Biochemist: The target is SsrA-binding protein from the Microgenomates group, with this sequence: MKAVNKKALSDYEVLDKWQAGIVLTGAEVKSAKKGALSMSGSRVVVLDDGGKEEVWVVGMQISPYEYSGDEEYDPVRRRKLLLRRDEVHEMAGKMRQKGLTVVPLKCYNSRGLIKVELALVRGKKKYEKREELRKRSEKREIEQAYKKRRLN

The starting minibinder is: MLSEEARKKLKEAGLVEELEEALSEEGIDDETIENYIDALDNAIDNPESDFEEAEQILNFILEEVPEDKKIVRKKAKSVKERLKKYKKEEQ

The two are predicted to dock like this:
């Protein structure tokens, strides 16, 4: 399983990346392994709890996996992310820069472990979006022509 | 769900503390250790938690710790095996 935050890739320029663990309930792990999640509109926050920096994802939706209890399930509850100290400090420092934020780009299953790729990003301007779309179209055309030549 | 009895037995076995000590002895920095162990303790202590939440945290620790840190890896695996034992006993 691999879920990609397509909206973030369309809206943002990626400047840096980290790989993080994510703390999920067992039901959430099962939903995530089926790809029943959305990172659209989600973001990463760093919270100071008693002098220690904690990293959380907010707005990430994980659909319920088979209703199995009486408790209300919040599909967009915030979830703790696991990173090394040096990664937390680096990310927090970079997030202080004006116009930068951290968002999840990918959520994936690595041998039974659910992990999240985080990205330091900034917003794209309309011109930058149009130029990137043109380059993608050109790349696809080149790849299709090359593939057709190889098959023929 | 992890039963209250299973959570109490796991905590009384002291295995998480042994993992924490092994992480420190192998030179892992204190803040990283605190992040990992706090997450694991919260997963074990939370009555709404299950064994899978704790297991995911242990698997993450095992993936992040270099292969040459054999004591840390052995202690993390011991916690995983104890969790599986208690889960099996409750079925």
């Amino acid at each position: 399983m691999k879920a990609v935050n397509k909206k973030a890739l369309s809206d943002y320029e990626v400047l840096d990346k980290w790989q993080a663990g994510i703390v999920l309930t067992g039901a959430e792990v099962k939903s995530a392994k089926k790809g029943a999640l959305s990172m659209s509109g989600s973001r990463v926050v760093v919270l100071d709890d008693g002098g220690k920096e904690e990293v959380w994802v907010v707005g990430m939706q994980i659909s319920p996996y088979e209703y199995s209890g009486d408790e209300e399930y919040d599909p967009v509850r915030r979830r703790k992310l696991l990173l090394r100290r040096d990664e937390v400090h680096e990310m927090a420092g970079k997030m202080r820069q004006k116009g930068l934020t951290v968002v999840p780009l990918k959520c994936y299953n690595s041998r039974g472990l659910i992990k999240v790729e985080l990205a330091l990003v900034r917003g794209k301007k309309k011109y930058e979006k149009r130029e990137e779309l043109r380059k993608r179209s050109e790349k696809r055309e080149i790849e299709q022509a090359y593939k057709k030549r190889r098959l023929n | 769900m992890l039963s209250e009895e299973a959570r109490k037995k796991l905590k009384e076995a002291g295995l998480v503390e042994e993992l924490e000590e092994a992480l420190s002895e192998e030179g892992i920095d204190d803040e990283t250790i605190e992040n990992y162990i706090d997450a694991l303790d919260n997963a074990i202590d939370n009555p709404e938690s299950d064994f899978e939440e704790a297991e995911q945290i242990l698997n993450f620790i095992l993936e992040e710790v270099p292969e040459d840190k054999k004591i840390v890896r052995k202690k993390a695996k011991s916690v995983k095996e104890r969790l599986k034992k208690y889960k099996k006993e409750e079925q």

Structural biologist: Every structure and binding effect discussed here is predicted by computation rather than measured in a laboratory.

Biochemist: The first trial makes p.Glu48Arg and p.Asp50Leu in a binder loop. What do the old residues touch?

Structural biologist: Glu48 has no lasting contact, while Asp50 hydrogen-bonds to the backbone of target Gly26. Predicted binding is greatly reduced, and the variant cannot be placed reliably. Leucine's side chain cannot hydrogen-bond, which may matter, but either swap could be responsible. The starting design remains the incumbent.

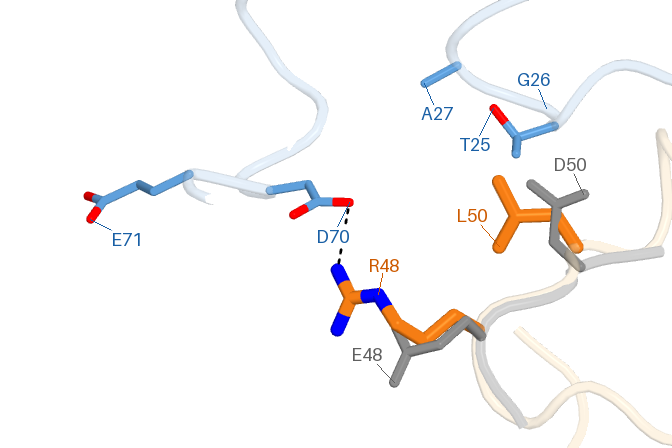
The p.Asp50Leu and p.Glu48Arg swaps near target Gly26 and Asp70, with old side chains gray, new ones orange and target residues blue. Each close-up shows one of several predicted models, with close polar atoms joined by dashes; the text goes by what most predictions agree on, which may be fewer bonds.

Biochemist: What about p.Glu53Met, in the binder's fourth helix?

Structural biologist: Glu53 rests against target Val23 and Leu24. The variant ranks worse and is dropped. Methionine might seem suited to such greasy neighbours, but no trustworthy complex emerges, so the contacts offer no explanation.

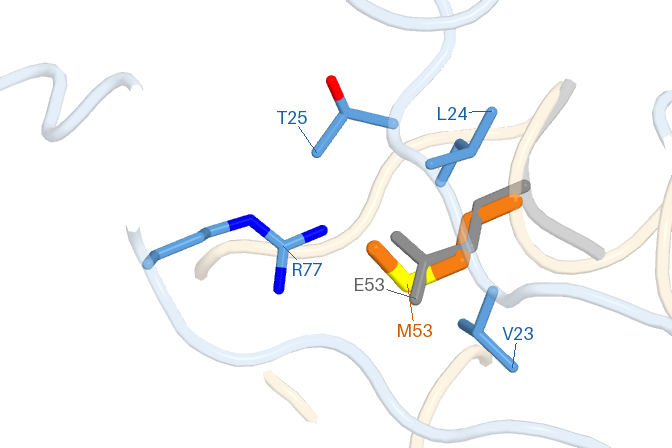
The p.Glu53Met swap with target Val23, Leu24, Thr25 and Arg77.

Biochemist: And p.Asn35Ile, in the binder's third helix?

Structural biologist: Asn35 only grazes target Lys80, Leu82 and Leu83. Predicted binding is essentially unchanged, so the incumbent stays. Isoleucine brushes target Leu82, Leu83, Arg85 and Val88, probably too lightly for its hydrophobic surface to count.

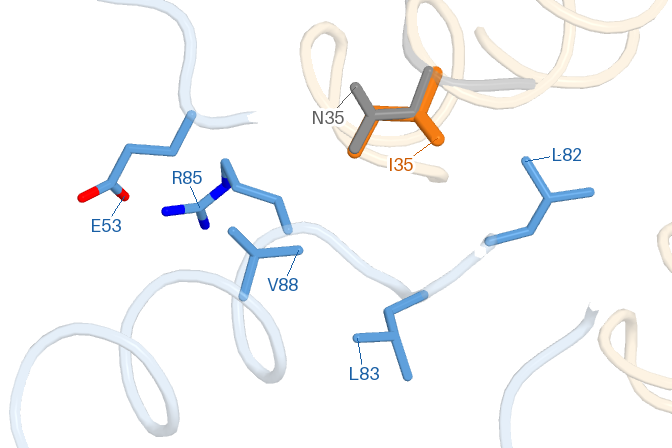
The p.Asn35Ile swap with target Leu82, Leu83, Arg85 and Val88.

Biochemist: In the same helix, Glu31 lies against target Arg85. How does p.Glu31Gln fare?

Structural biologist: It is expected to be a weaker binder and is set aside. Glutamine still lies against that arginine. The shape is similar but the negative charge is gone, so the likely cost is electrostatic attraction.

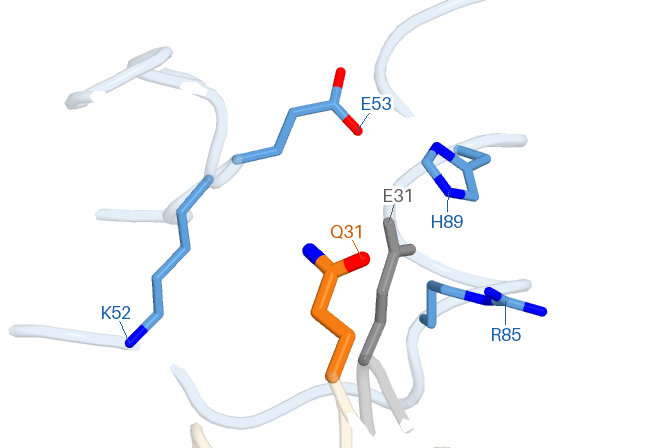
The p.Glu31Gln swap with target Lys52, Glu53 and Arg85.

Biochemist: Next door, binder Thr32 hydrogen-bonds to the backbone of target Arg85. What happens with p.Thr32Asn?

Structural biologist: Predicted binding is improved, and this becomes the incumbent. Asn32 sits against target Arg84 and Asp86, bonds backbone to backbone with Arg85, and hydrogen-bonds to the backbone of Asp86. Its short amide seems to fit the exposed polar groups where this target helix begins. Binder Glu34 also gains a salt bridge to target Arg85, and binder Tyr36 settles onto target Leu82 and Leu83, although binder Glu31 and Gln56 give up some contacts.

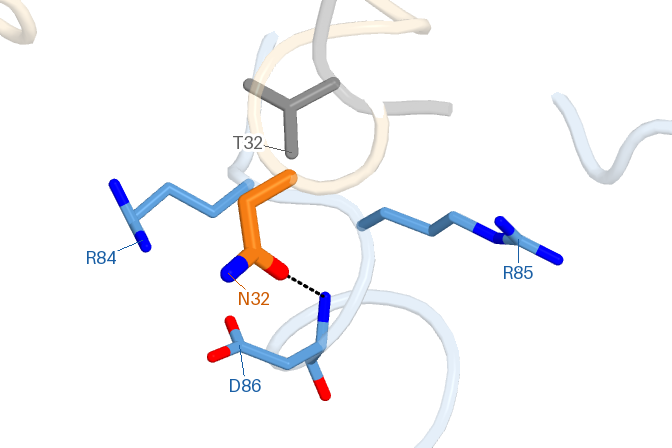
The p.Thr32Asn swap with target Arg84, Arg85 and Asp86.

Biochemist: The next trial combines p.Glu34Val, p.Glu52Lys and p.Phe60Ile. What is at those positions?

Structural biologist: Glu34 forms salt bridges with target Lys52 and Arg85, and binder Glu52 touches target Gly26. Phe60, in the fourth helix, covers target Gly21, Leu82, Leu113 and Lys115. The combination ranks far worse, has no dependable docking position, and is discarded. Isoleucine may cover that patch poorly compared with a ring, but the charge changes could also be to blame.

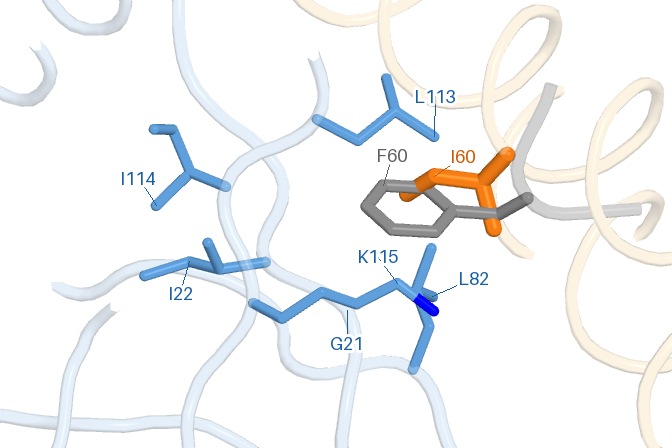
The p.Phe60Ile swap with target Gly21, Leu82, Leu113 and Lys115.

Biochemist: Suppose we pair p.Asn32Arg with p.Asp50His?

Structural biologist: Asn32 holds target residues 84 to 86, while Asp50 touches target Thr25 and bonds to the Gly26 backbone. Predicted binding is reduced, so neither is kept. Arg32 reaches target Glu87 for a salt bridge, but brings its positive charge close to target Arg84. His50 still touches Thr25. Both positions lose their hydrogen bonds to the target backbone, which plausibly outweighs the new charge pairing.

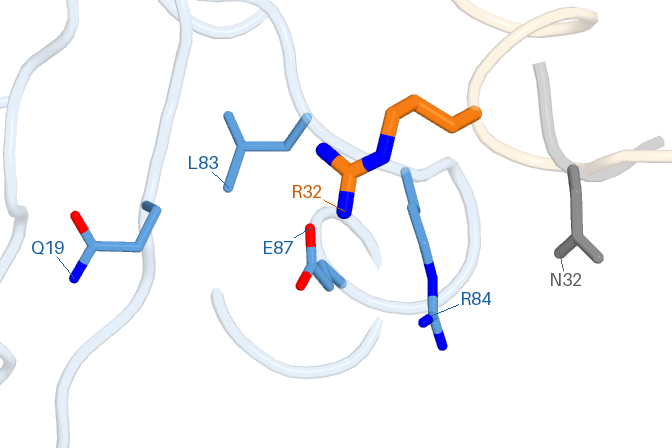
The p.Asn32Arg swap with target Arg84 and Glu87, the old binder being superposed on the new pose.

Biochemist: How about p.Leu2Ile with p.Glu34Ser?

Structural biologist: Leu2 makes no persistent contact, and Glu34 has its salt bridges to target Lys52 and Arg85. The pair is expected to make a stronger binder and becomes the incumbent. Ile2 stays off the interface, Ser34 only skims target Arg85, and binder Glu31 regains its place against that arginine. A smaller neighbour may give Glu31 room, though neither swap is tested alone. Those salt bridges appear dispensable.

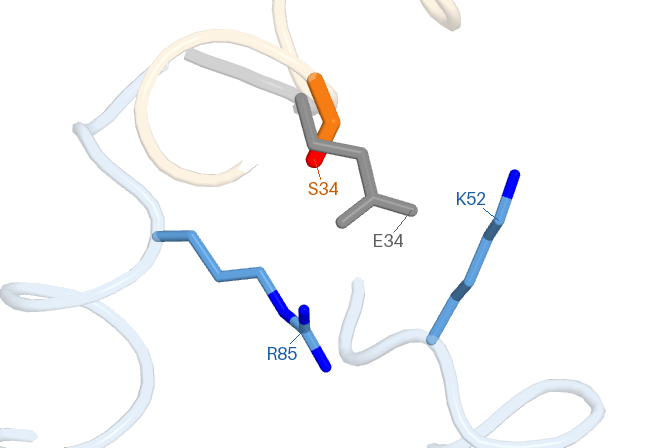
The p.Glu34Ser swap with target Lys52 and Arg85.

Biochemist: Binder Phe60 still covers target Gly21, Leu82, Leu113 and Lys115. What does p.Phe60Trp do?

Structural biologist: Predicted binding is sharply reduced, and phenylalanine stays. Tryptophan touches the same residues plus target Ala20, but binder Ile57 comes away from target Val23. The larger ring system may prop the helix off the surface.

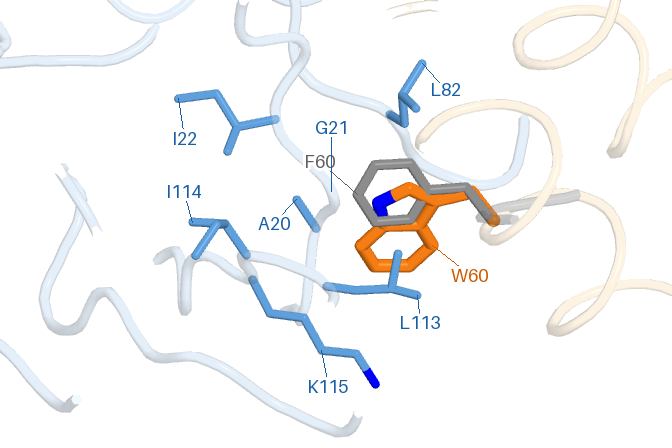
The p.Phe60Trp swap with target Ala20, Gly21, Leu82 and Leu113.

Biochemist: Now take p.Glu31Tyr, p.Asn32Glu and p.Asp50Tyr together.

Structural biologist: Glu31 has a salt bridge to target Arg85, while Asn32 and Asp50 bond to the target backbone. This design ranks much worse and goes no further. The binder shifts, with Tyr31 spreading over target Lys52, Glu53, Arg84, Arg85 and Val88. Glu32 merely touches target Arg84, Tyr50 has no stable partner, and binder Tyr36 leaves target Leu82 and Leu83. The new contacts apparently cannot replace the lost anchors.

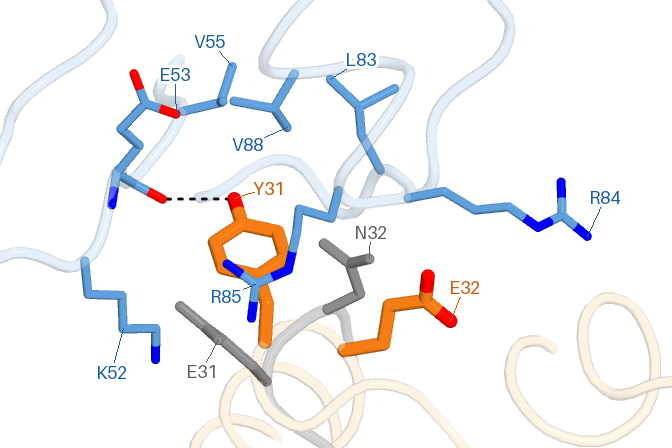
The p.Glu31Tyr and p.Asn32Glu swaps with target Lys52, Glu53, Arg84 and Arg85, the old binder being superposed on the new pose.

Biochemist: What of p.Asn32Gln with p.Asp38Gln?

Structural biologist: Asn32 has its hold on target Arg85 and Asp86, and Asp38, also in the third helix, forms a salt bridge with target Lys52. We expect a far weaker binder, so the incumbent stands. No convincing arrangement is found. The longer amide at 32 may overshoot its partner, and neutralising 38 removes an attraction, but their effects cannot be separated.

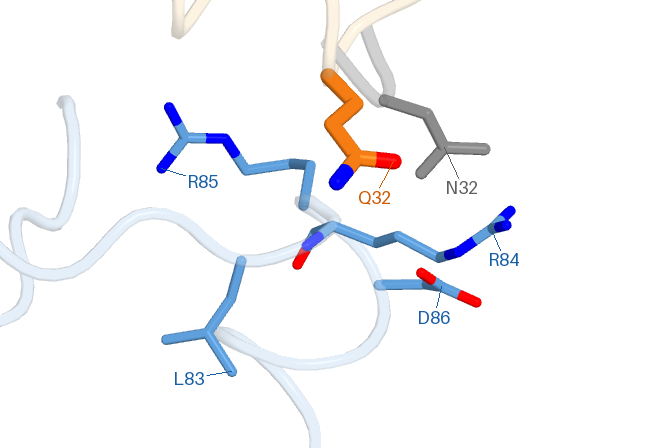
The p.Asn32Gln swap with target Arg84, Arg85 and Asp86.

Biochemist: And the combination of p.Glu31Gln, p.Asn32Leu and p.Gln56Val?

Structural biologist: Glu31 and Asn32 engage the target around Arg85, while Gln56, in the fourth helix, hydrogen-bonds to the backbone of target Leu24. Predicted binding is heavily reduced, and the swaps are dropped. Gln31 takes over the former contacts of Asn32, leaving Leu32 just brushing target Arg84. Val56 touches target Val23 without the hydrogen bond, and binder Asp50 and Glu52 lose target Gly26. The binder seems to slip out of register, satisfying one site at another's expense.

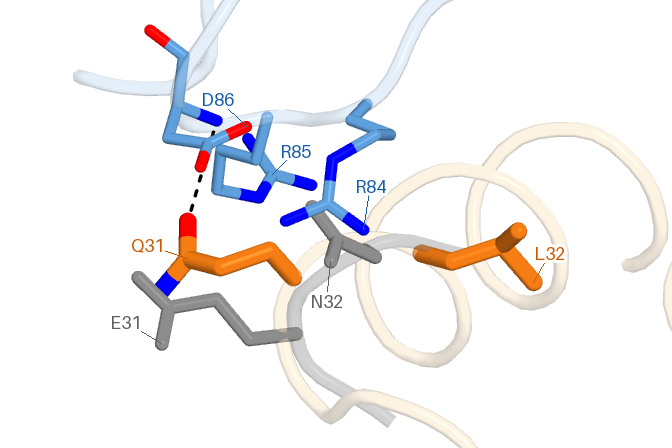
The p.Glu31Gln and p.Asn32Leu swaps with target Arg84, Arg85 and Asp86, the old binder being superposed on the new pose.

Biochemist: Tyr36, in the binder's third helix, lies on target Leu82 and Leu83. What follows from p.Tyr36Gln?

Structural biologist: The design ranks far worse, so tyrosine is retained. There is no reliable complex to inspect, but a flexible polar side chain is probably a poor substitute for a ring against those leucines.

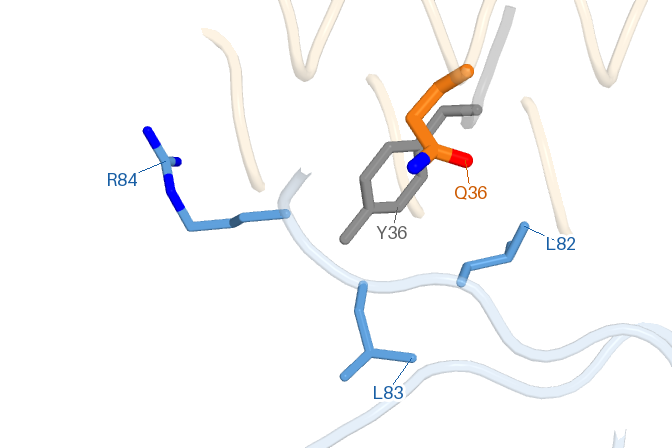
The p.Tyr36Gln swap with target Leu82, Leu83 and Arg84.

Biochemist: Next come p.Glu48Lys and p.Phe60Tyr.

Structural biologist: Glu48 has no regular partner, and Phe60 occupies its patch around target Gly21 and Leu113. Predicted binding is improved, giving a new incumbent. Lys48 also stays clear of the target. Tyr60 keeps the ring's contacts and adds hydrogen bonds to the backbones of target Ile22 and Ile114. Its hydroxyl is the likeliest explanation, though a contribution from the lysine cannot be excluded.

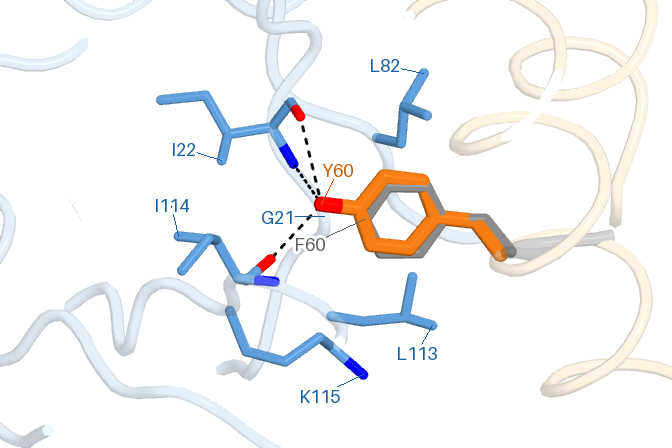
The p.Phe60Tyr swap with target Gly21, Ile22, Leu113 and Ile114.

Biochemist: What if p.Asp50Tyr is combined with p.Tyr60Phe?

Structural biologist: Asp50 bonds to the target backbone at Gly26, and Tyr60 at Ile22 and Ile114. The result is expected to be a much weaker binder and is not carried forward. Tyr50 touches target Thr25 and Phe60 covers the usual patch, but those hydrogen bonds vanish, and binder Glu52 leaves target Gly26. Packing alone seems insufficient, although each swap's share is unknown.

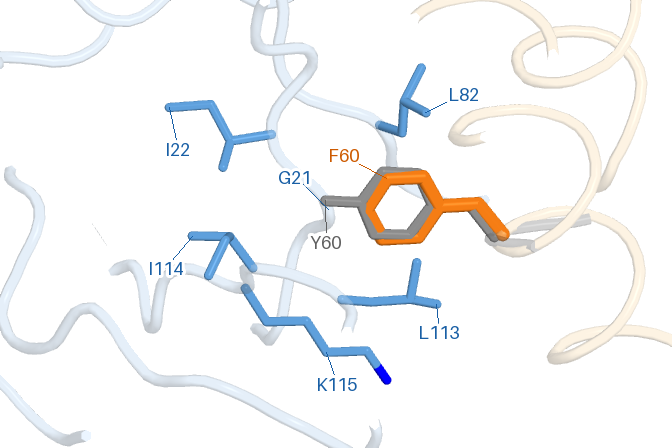
The p.Tyr60Phe swap with target Gly21, Ile22, Leu113 and Ile114.

Biochemist: How do p.Asn35Ile, p.Asn42Asp and p.Glu53Met fare together?

Structural biologist: In the incumbent, Asn35 hydrogen-bonds to the backbone of target Leu83. Asn42, further along that helix, grazes target Lys80, and binder Glu53 rests on target Val23 and Leu24. The combination ranks better and is kept. Ile35 nestles against target Leu82, Arg85 and Val88, while Met53 extends its position's reach to target Thr25. Asp42 forms a salt bridge with target Lys80, despite the like charge of target Glu54 nearby. Alone in the starting design, Ile35 makes no difference and Met53 ranks worse, so the gain may come from Asp42, the changed surroundings, or both.

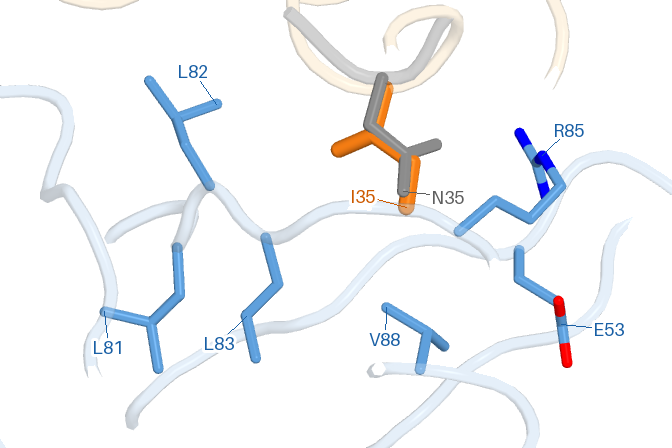
The p.Asn35Ile swap with target Leu82, Leu83, Arg85 and Val88.

Biochemist: Which design is best overall?

Structural biologist: That one, which ranks far better than the start and has a confidently predicted interface. It carries p.Leu2Ile, p.Thr32Asn, p.Glu34Ser, p.Asn35Ile, p.Asn42Asp, p.Glu48Lys, p.Glu53Met and p.Phe60Tyr, giving: MISEEARKKLKEAGLVEELEEALSEEGIDDENISIYIDALDDAIDNPKSDFEMAEQILNYILEEVPEDKKIVRKKAKSVKERLKKYKKEEQ

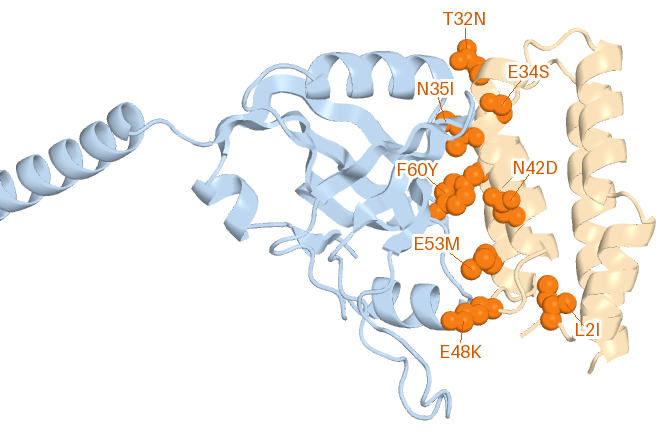
The whole final complex, with the target pale blue, the binder pale orange and side chains that differ from the start as orange spheres.

Biochemist: So what does this target want from a binder?

Structural biologist: The predictions favor hydrophobic cover combined with hydrogen bonds to the target's backbone. On the binder's third helix, that means asparagine at 32 beside target Arg85 and Asp86, and tyrosine at 36 on target Leu82 and Leu83. On the fourth, it means tyrosine at 60, bonding to target Ile22 and Ile114. Binder Asp50 and Gln56 reach the target backbone at Gly26 and Leu24, though the evidence for them, as for Tyr60, comes from combined swaps.

Binder Ile35, Met53 and Ile57 cover greasy target surface, with the first two depending on context. Acids at binder positions 31, 42, 63 and 64 face target Arg85, Lys80, Lys115 and Arg84 respectively, while serine suffices at 34.

The predictions argue against tryptophan at binder position 60 and glutamine at 31 or 36. Every combination that replaces binder Asn32 or Asp50 also ranks worse, so avoid trading their backbone hydrogen bonds for extra bulk.